# Design review: a minibinder against Methanosarcina bacterioferritin

The target was bacterioferritin from Methanosarcina: MKGNEKMIEHLNARLAEELTAINQYFVHAEMCEDWNYKRLGEVVEKRAITEMKHAEKLIERILFLEGRPIVSNLNEITIGSFVPEMHENDRRAEEGAIKGYNESIRLASEIGDNDTKSLLESILKEETEHIDWIEAQLDQISHIGIQNYLAQQIYE

The starting minibinder was: DPELEELKRLVRELAAELLKLARGDTSPESIQRYKDAFAAVGEELEAVLDGEGDEEDVEELAKKVFMAQRLARWLARQ

Backbone model:
Amino acid sequence: MKGNEKMIEHLNARLAEELTAINQYFVHAEMCEDWNYKRLGEVVEKRAITEMKHAEKLIERILFLEGRPIVSNLNEITIGSFVPEMHENDRRAEEGAIKGYNESIRLASEIGDNDTKSLLESILKEETEHIDWIEAQLDQISHIGIQNYLAQQIYE
Amino acid sequence: DPELEELKRLVRELAAELLKLARGDTSPESIQRYKDAFAAVGEELEAVLDGEGDEEDVEELAKKVFMAQRLARWLARQ
Repeated sequence: MKGNEKMIEHLNARLAEELTAINQYFVHAEMCEDWNYKRLGEVVEKRAITEMKHAEKLIERILFLEGRPIVSNLNEITIGSFVPEMHENDRRAEEGAIKGYNESIRLASEIGDNDTKSLLESILKEETEHIDWIEAQLDQISHIGIQNYLAQQIYE
Repeated sequence: DPELEELKRLVRELAAELLKLARGDTSPESIQRYKDAFAAVGEELEAVLDGEGDEEDVEELAKKVFMAQRLARWLARQ
């Protein structure tokens, strides 16, 4: 089906954002493994895999609309040097994703592309769950201190 | 197959850059090398779309991107 060109541009912008998050979260997951925070590393890796599923759905939708998926383009990657910085950088990435999905949902609604709107809303819900979890981690660090938080992250 | 061998080479380069970042070489230059390595993998996969391949090859693009990223991670852990 030949899709709206601006909608395809938005879908590729979300795809670049998802690919950026996948790479950032994999680097952070490998860093957690290197630091021996294996439990934390596993959770961050699973989040990266969820972003891979989002990118797959975006590519499929772009193809259905007879657009061209761009998978070679990354936005800024921000790597933390320690767990609190990792969480804050990842929180900002999720916040940016939420803003971007809301803009693309608005466009999908304006042009009457309800299947794209429904897809983007389902992804947005998962991004909201991601930022909620990250904010909970930052709150835990604030409440119990970094050393107690990290001690819980060593064992799966 | 020359295309398969080029993809393998690009994935190994990506894995090398991933490992450097994960071990603390997080300079702007190191991040850019990682992004360039990923872009090279992505460009190779996009070339499938430019070829005379069918739509089934195009629909496999997402899986190839994710397999390359998973392979890069696996190689970095060896």

All structures and binding outcomes described here were predicted by computation, and none was measured.

## The central helix and helix 3

With I31Y/F38N in binder helix 2, binding would probably be severely compromised relative to the starting design. Binder F38 had rested against target L19, N23 and L74; asparagine kept L74 and hydrogen-bonded to N23. Binder Y31 gained a hydrogen bond to the target I79 backbone. The new polar contacts may have been poor compensation for lost nonpolar packing, though neither substitution was tested alone.

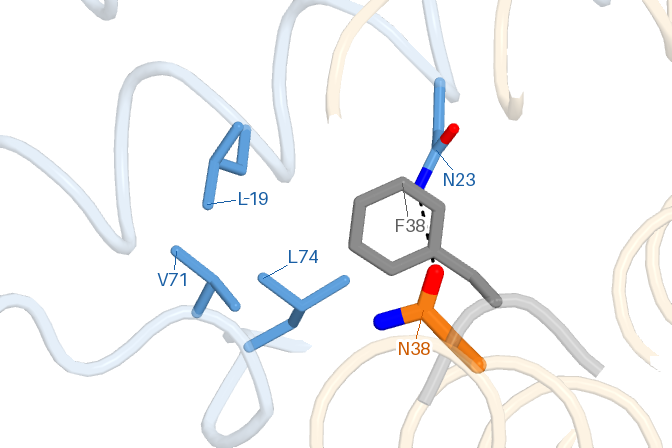
F38N beside target L19, N23, V71 and L74, with the old side chain gray, the new one orange and target residues blue. Throughout, dashed lines are the polar contacts of just the one model drawn; the text goes by what most predictions agree on, which may be fewer bonds.

The next variant, D50Q/R73A, was predicted to bind about as tightly as the running best, still the starting design. Binder position 50 lost its salt bridge to target R68, and position 73 lost those to target E30 and E45 while still touching F26. These charge pairs apparently contributed little net binding, as is common near solvent. The variant was not kept.

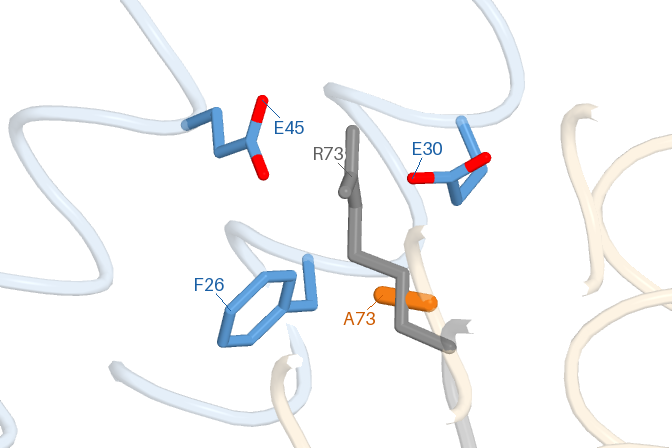
R73A with target F26, E30 and E45.

For F38L/F66M, we'd expect much weaker binding than the running best's. Binder L38 still met target N23 and L74 but not L19, while M66 in helix 3 kept target M52 and lost A55 and E56. Both replacements were hydrophobic, suggesting that aromatic size or shape mattered at one or both sites.

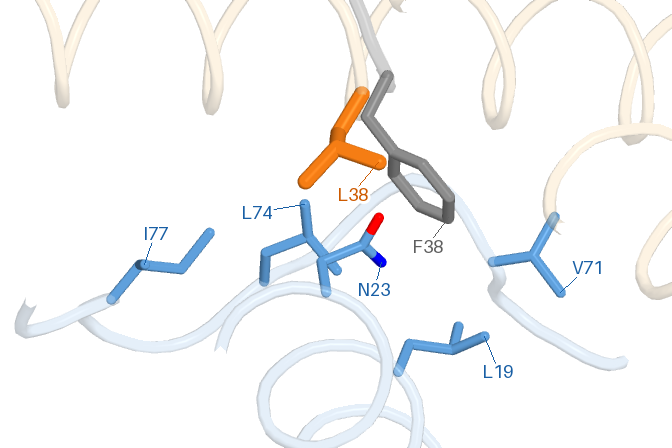
F38L among target L19, N23, V71, L74 and I77.

Following Q69L/R73K in helix 3, predicted binding was enhanced, and this variant became the running best. Binder position 69 moved from target M52 to F26, while K73 preserved the salt bridges to target E30 and E45. Leucine against an aromatic ring was a plausible source of the gain, but its effect was not isolated. Binder F38 lost target L19 here too, so that contact seemed dispensable.

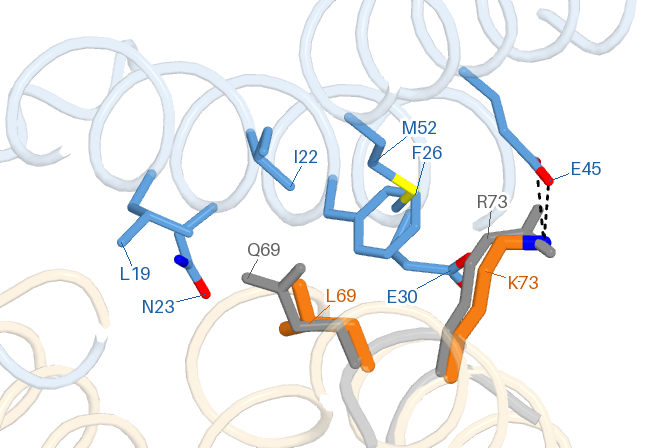
Q69L/R73K near target F26, E30, E45 and M52.

## Helix 1 and the target's extended loop

The binder with L21A/E43M should bind less avidly than the running best. Binder A21 still touched target V27, and position 43 only grazed target S72 before and after. Nearby packing shifted, with binder Y34 losing target V27 and binder L18 trading target E30 for F26. The substituted residues' own contacts did not explain the decline.

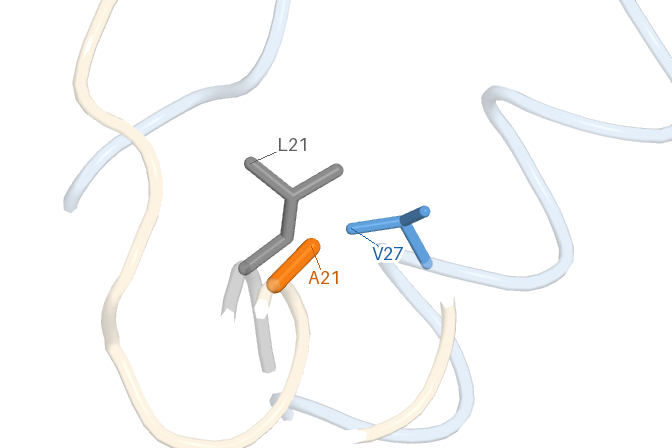
L21A opposite target V27.

If E46Q/K73R were introduced, binding would probably suffer. Binder E46 had hydrogen-bonded to the backbone of target V71 and S72 and to the S72 side chain; glutamine gave up these bonds and lay against target R68. The restored binder R73 formed a salt bridge with target E45 but not E30. Since position 73 had tolerated alanine earlier, the lost loop bonds seemed the likelier cause.

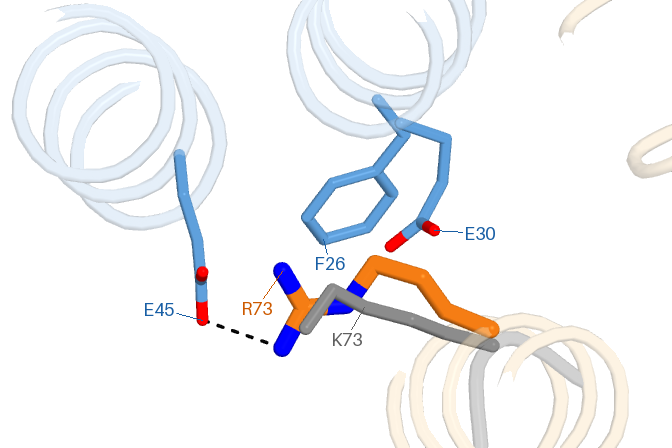
K73R alongside target F26, E30 and E45.

Next came F38M/D50S, modelled as a far looser binder than the running best. Binder M38 retained target N23 and L74, while S50 lost the salt bridge to target R68. That bridge had been lost before without evident cost, which pointed toward position 38. A flexible methionine may reach the same neighbours without filling the space as a flat ring does.

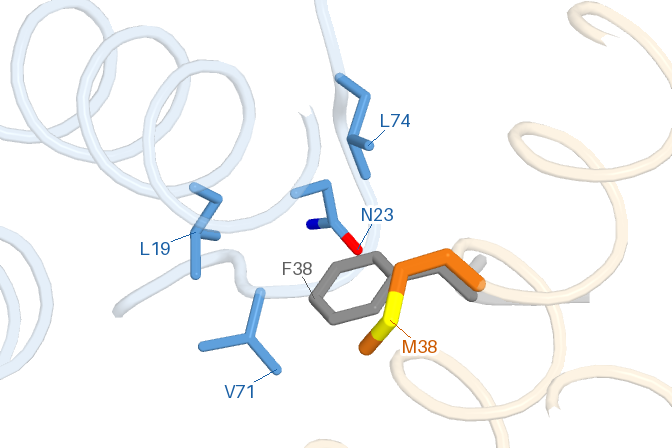
F38M with target L19, N23, V71 and L74.

For L18W/K63R, expected binding was weaker than the running best's. In helix 1, binder W18 added target F26 to its contacts with V27 and E30, while binder R63 lost a marginal contact with target E56. Binder I31 lost target I77 and I79, and binder Y34 lost target V27. The bulky indole may have kept neighbouring helix 2 from seating fully.

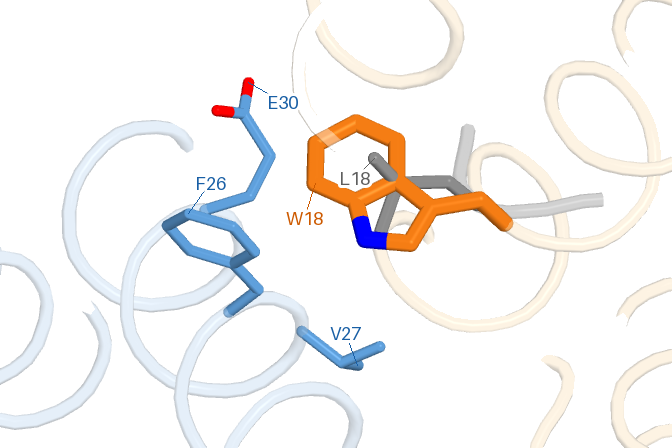
L18W against target F26, V27 and E30.

Following L18P/L21G, predicted binding fell sharply. Both binder leucines had covered target V27, with L18 also reaching target E30, but the variant could not be placed reliably on the target. Proline disrupts helical hydrogen bonding and glycine loosens the backbone, so helix 1 may have been destabilized as well as stripped of nonpolar surface.

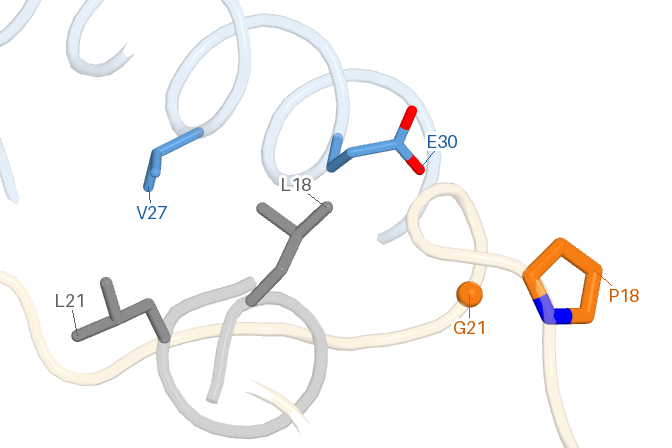
L18P/L21G laid onto the earlier design's pose, near target V27 and E30.

The binder with A22R/E59K should bind more avidly than the running best, and both substitutions were carried forward alongside Q69L/R73K. Binder A22 had simply touched target E30; arginine reached from helix 1 to form salt bridges with target E30 and D34. Binder position 59 made no lasting contact in either form. The new bridges offered the most direct explanation, although E59K might also have helped by making the binder less negative near an acidic surface.

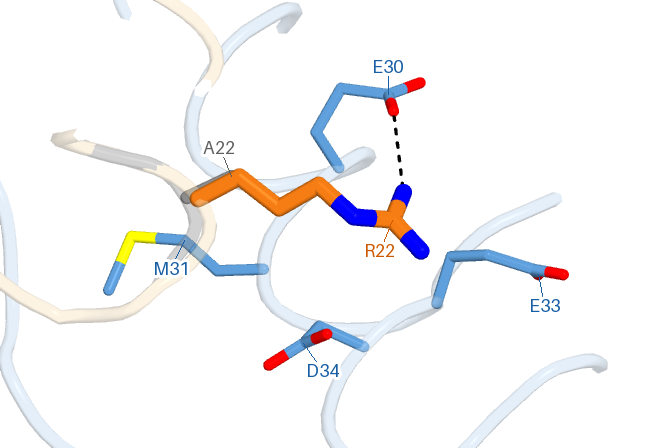
A22R with target E30, M31, E33 and D34.

## The target's helical face around N23 and M52

With Y34H/F66Y, binding would probably be compromised relative to the new running best. Binder H34 kept the hydrogen bond to target N23 but lost tyrosine's contacts with target V27 and I77. Binder Y66 met target M52 just as phenylalanine had. This suggested that position 34 needed the larger ring's reach in addition to a hydrogen bond.

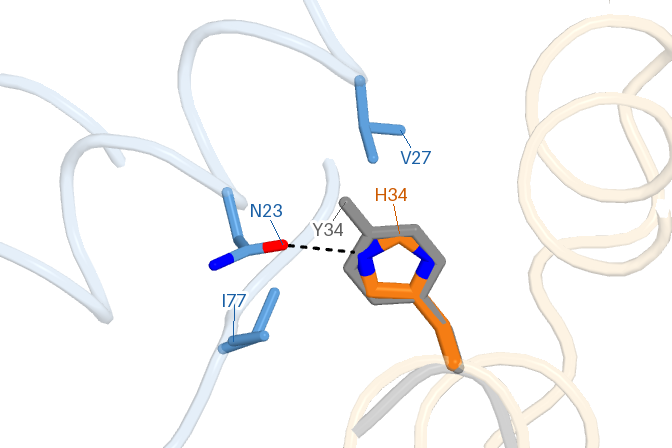
Y34H beside target N23, V27 and I77.

A62F/V65M, in helix 3, gave a binder predicted to be looser than the running best. Binder A62 had touched only target E56, whereas phenylalanine also reached L19, A55 and I59. However, binder position 65 lost target V71, and binder V58 lost target L63. The added bulk may have propped the helix away from its other partners.

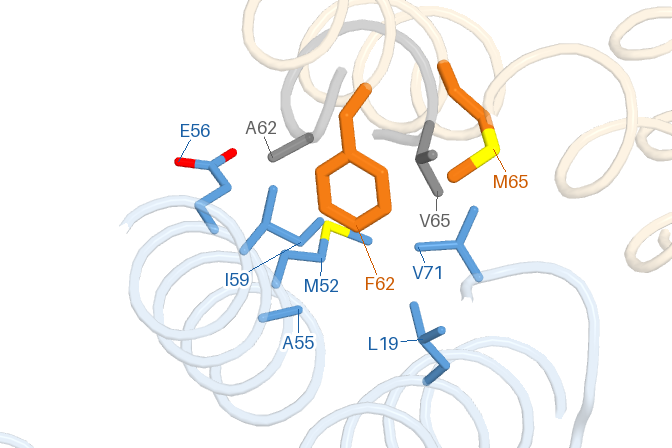
A62F/V65M among target L19, M52, A55, E56, I59 and V71.

For I31V/Y34H, we'd expect weaker binding than the running best's. Binder V31 preserved the contacts with target I77 and I79, while H34 again held target N23 and lost V27 and I77. Seeing the same losses with a different, conservative companion substitution strengthened the case for tyrosine at position 34.

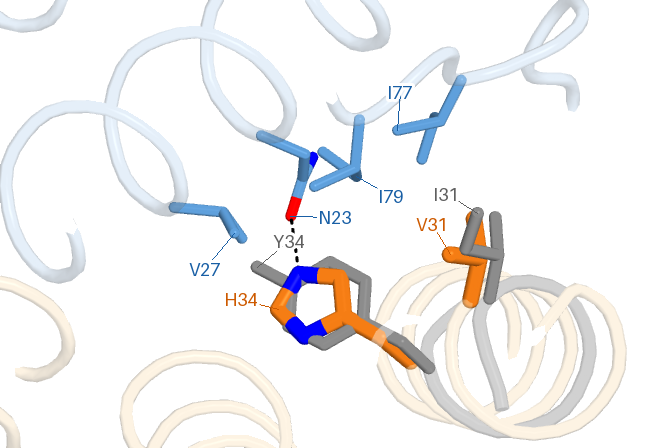
I31V/Y34H with target N23, V27, I77 and I79.

## Along the target loop from R68 to I79

Following L18W/E46L, computed binding was greatly reduced. Leucine could not reproduce binder E46's hydrogen bonds to target V71 and S72, and only brushed target R68. Binder W18 added target E30, but binder Y34 again lost target V27. Both positions had been changed in earlier unfavorable variants, so both may have contributed.

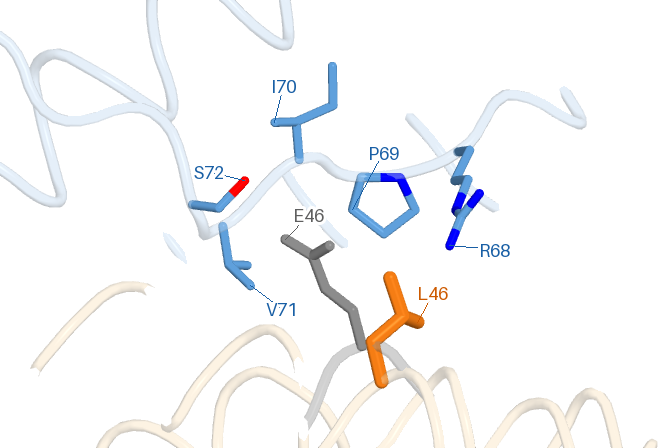
E46L beside target R68, P69, I70, V71 and S72.

The binder with A39I/E46Q should bind less avidly than the running best. Binder position 39, previously just skimming target S72, now met L74. Binder Q46 hydrogen-bonded to the backbone of target P69 and V71 but no longer to S72. A neutral amide apparently suited this loop less well than a carboxylate, which readily accepts bonds from backbone NH and serine hydroxyl groups.

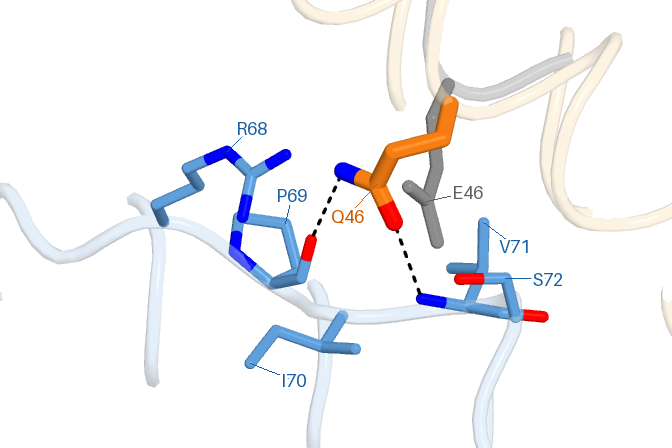
E46Q with target residues R68 through S72.

If E46Q/V58A were made, binding would probably be impaired. Binder Q46 again bonded to the target P69 and V71 backbone at the expense of S72, while A58 in helix 3 still touched target L63. Glutamine had now accompanied a predicted decline with each of its partners, implicating the loss of E46 without isolating it.

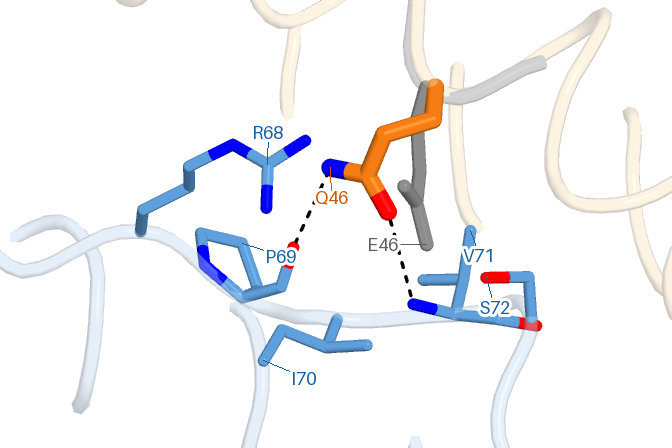
E46Q facing target R68, P69, I70, V71 and S72.

The I31G/K35Q variant was predicted to bind about as tightly as the running best and was not adopted. Binder G31 lost target I79 and scarcely reached I77. Binder Q35 left target L74 but kept the backbone hydrogen bond to N75, added one to I77 and touched E76. Either these gains offset the lost packing, or binder I31 had contributed little.

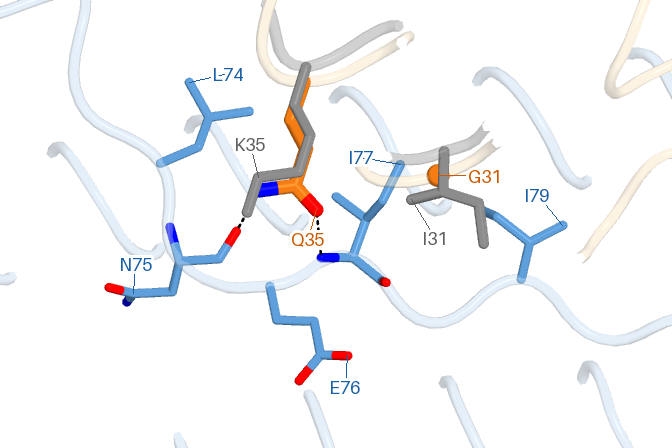
I31G/K35Q along target L74, N75, E76, I77 and I79.

## The whole interface

The best design overall carried A22R/E59K/Q69L/R73K. It was predicted to bind far better than the starting design, with a confidently modelled interface.

Its sequence was: DPELEELKRLVRELAAELLKLRRGDTSPESIQRYKDAFAAVGEELEAVLDGEGDEEDVKELAKKVFMALRLAKWLARQ

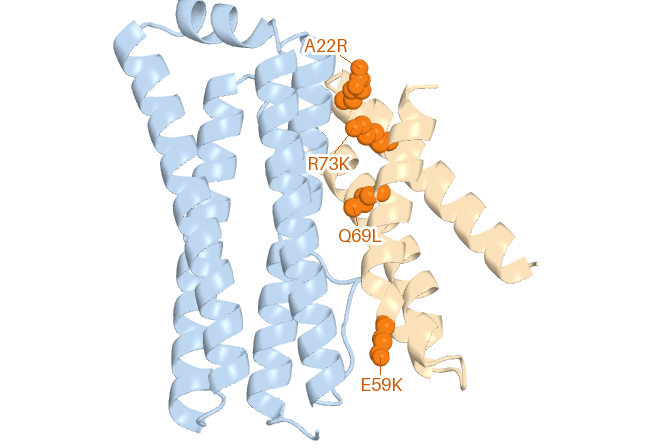
The final complex, with the target pale blue, the binder pale orange and side chains that differ from the start as orange spheres.

The predictions favored a binder anchored through helix 2, although paired substitutions left each residue's role an inference. They favored phenylalanine at binder position 38 against target N23 and L74, tyrosine at 34 spanning target N23, V27 and I77, and glutamate at 46 hydrogen-bonding to the target V71–S72 loop. Every variant that replaced one of these fared worse, even with similar chemistry.

On the flanking helices, the predictions favored arginine at binder position 22 facing target E30 and D34, introduced with K59, and leucine at 69 against target F26, introduced with K73. They also supported keeping binder L18 and L21 over target V27, with compact residues at 62 and 65. Binder positions 31, 35, 50 and 73 appeared more tolerant, at least in some pairings.

The changes to avoid were helix-breaking residues in helix 1, large aromatics at binder positions 18 and 62, nonaromatic residues at 38, histidine at 34 and neutral residues at 46. Extra contacts from a larger side chain did not improve predicted binding when established packing was lost nearby.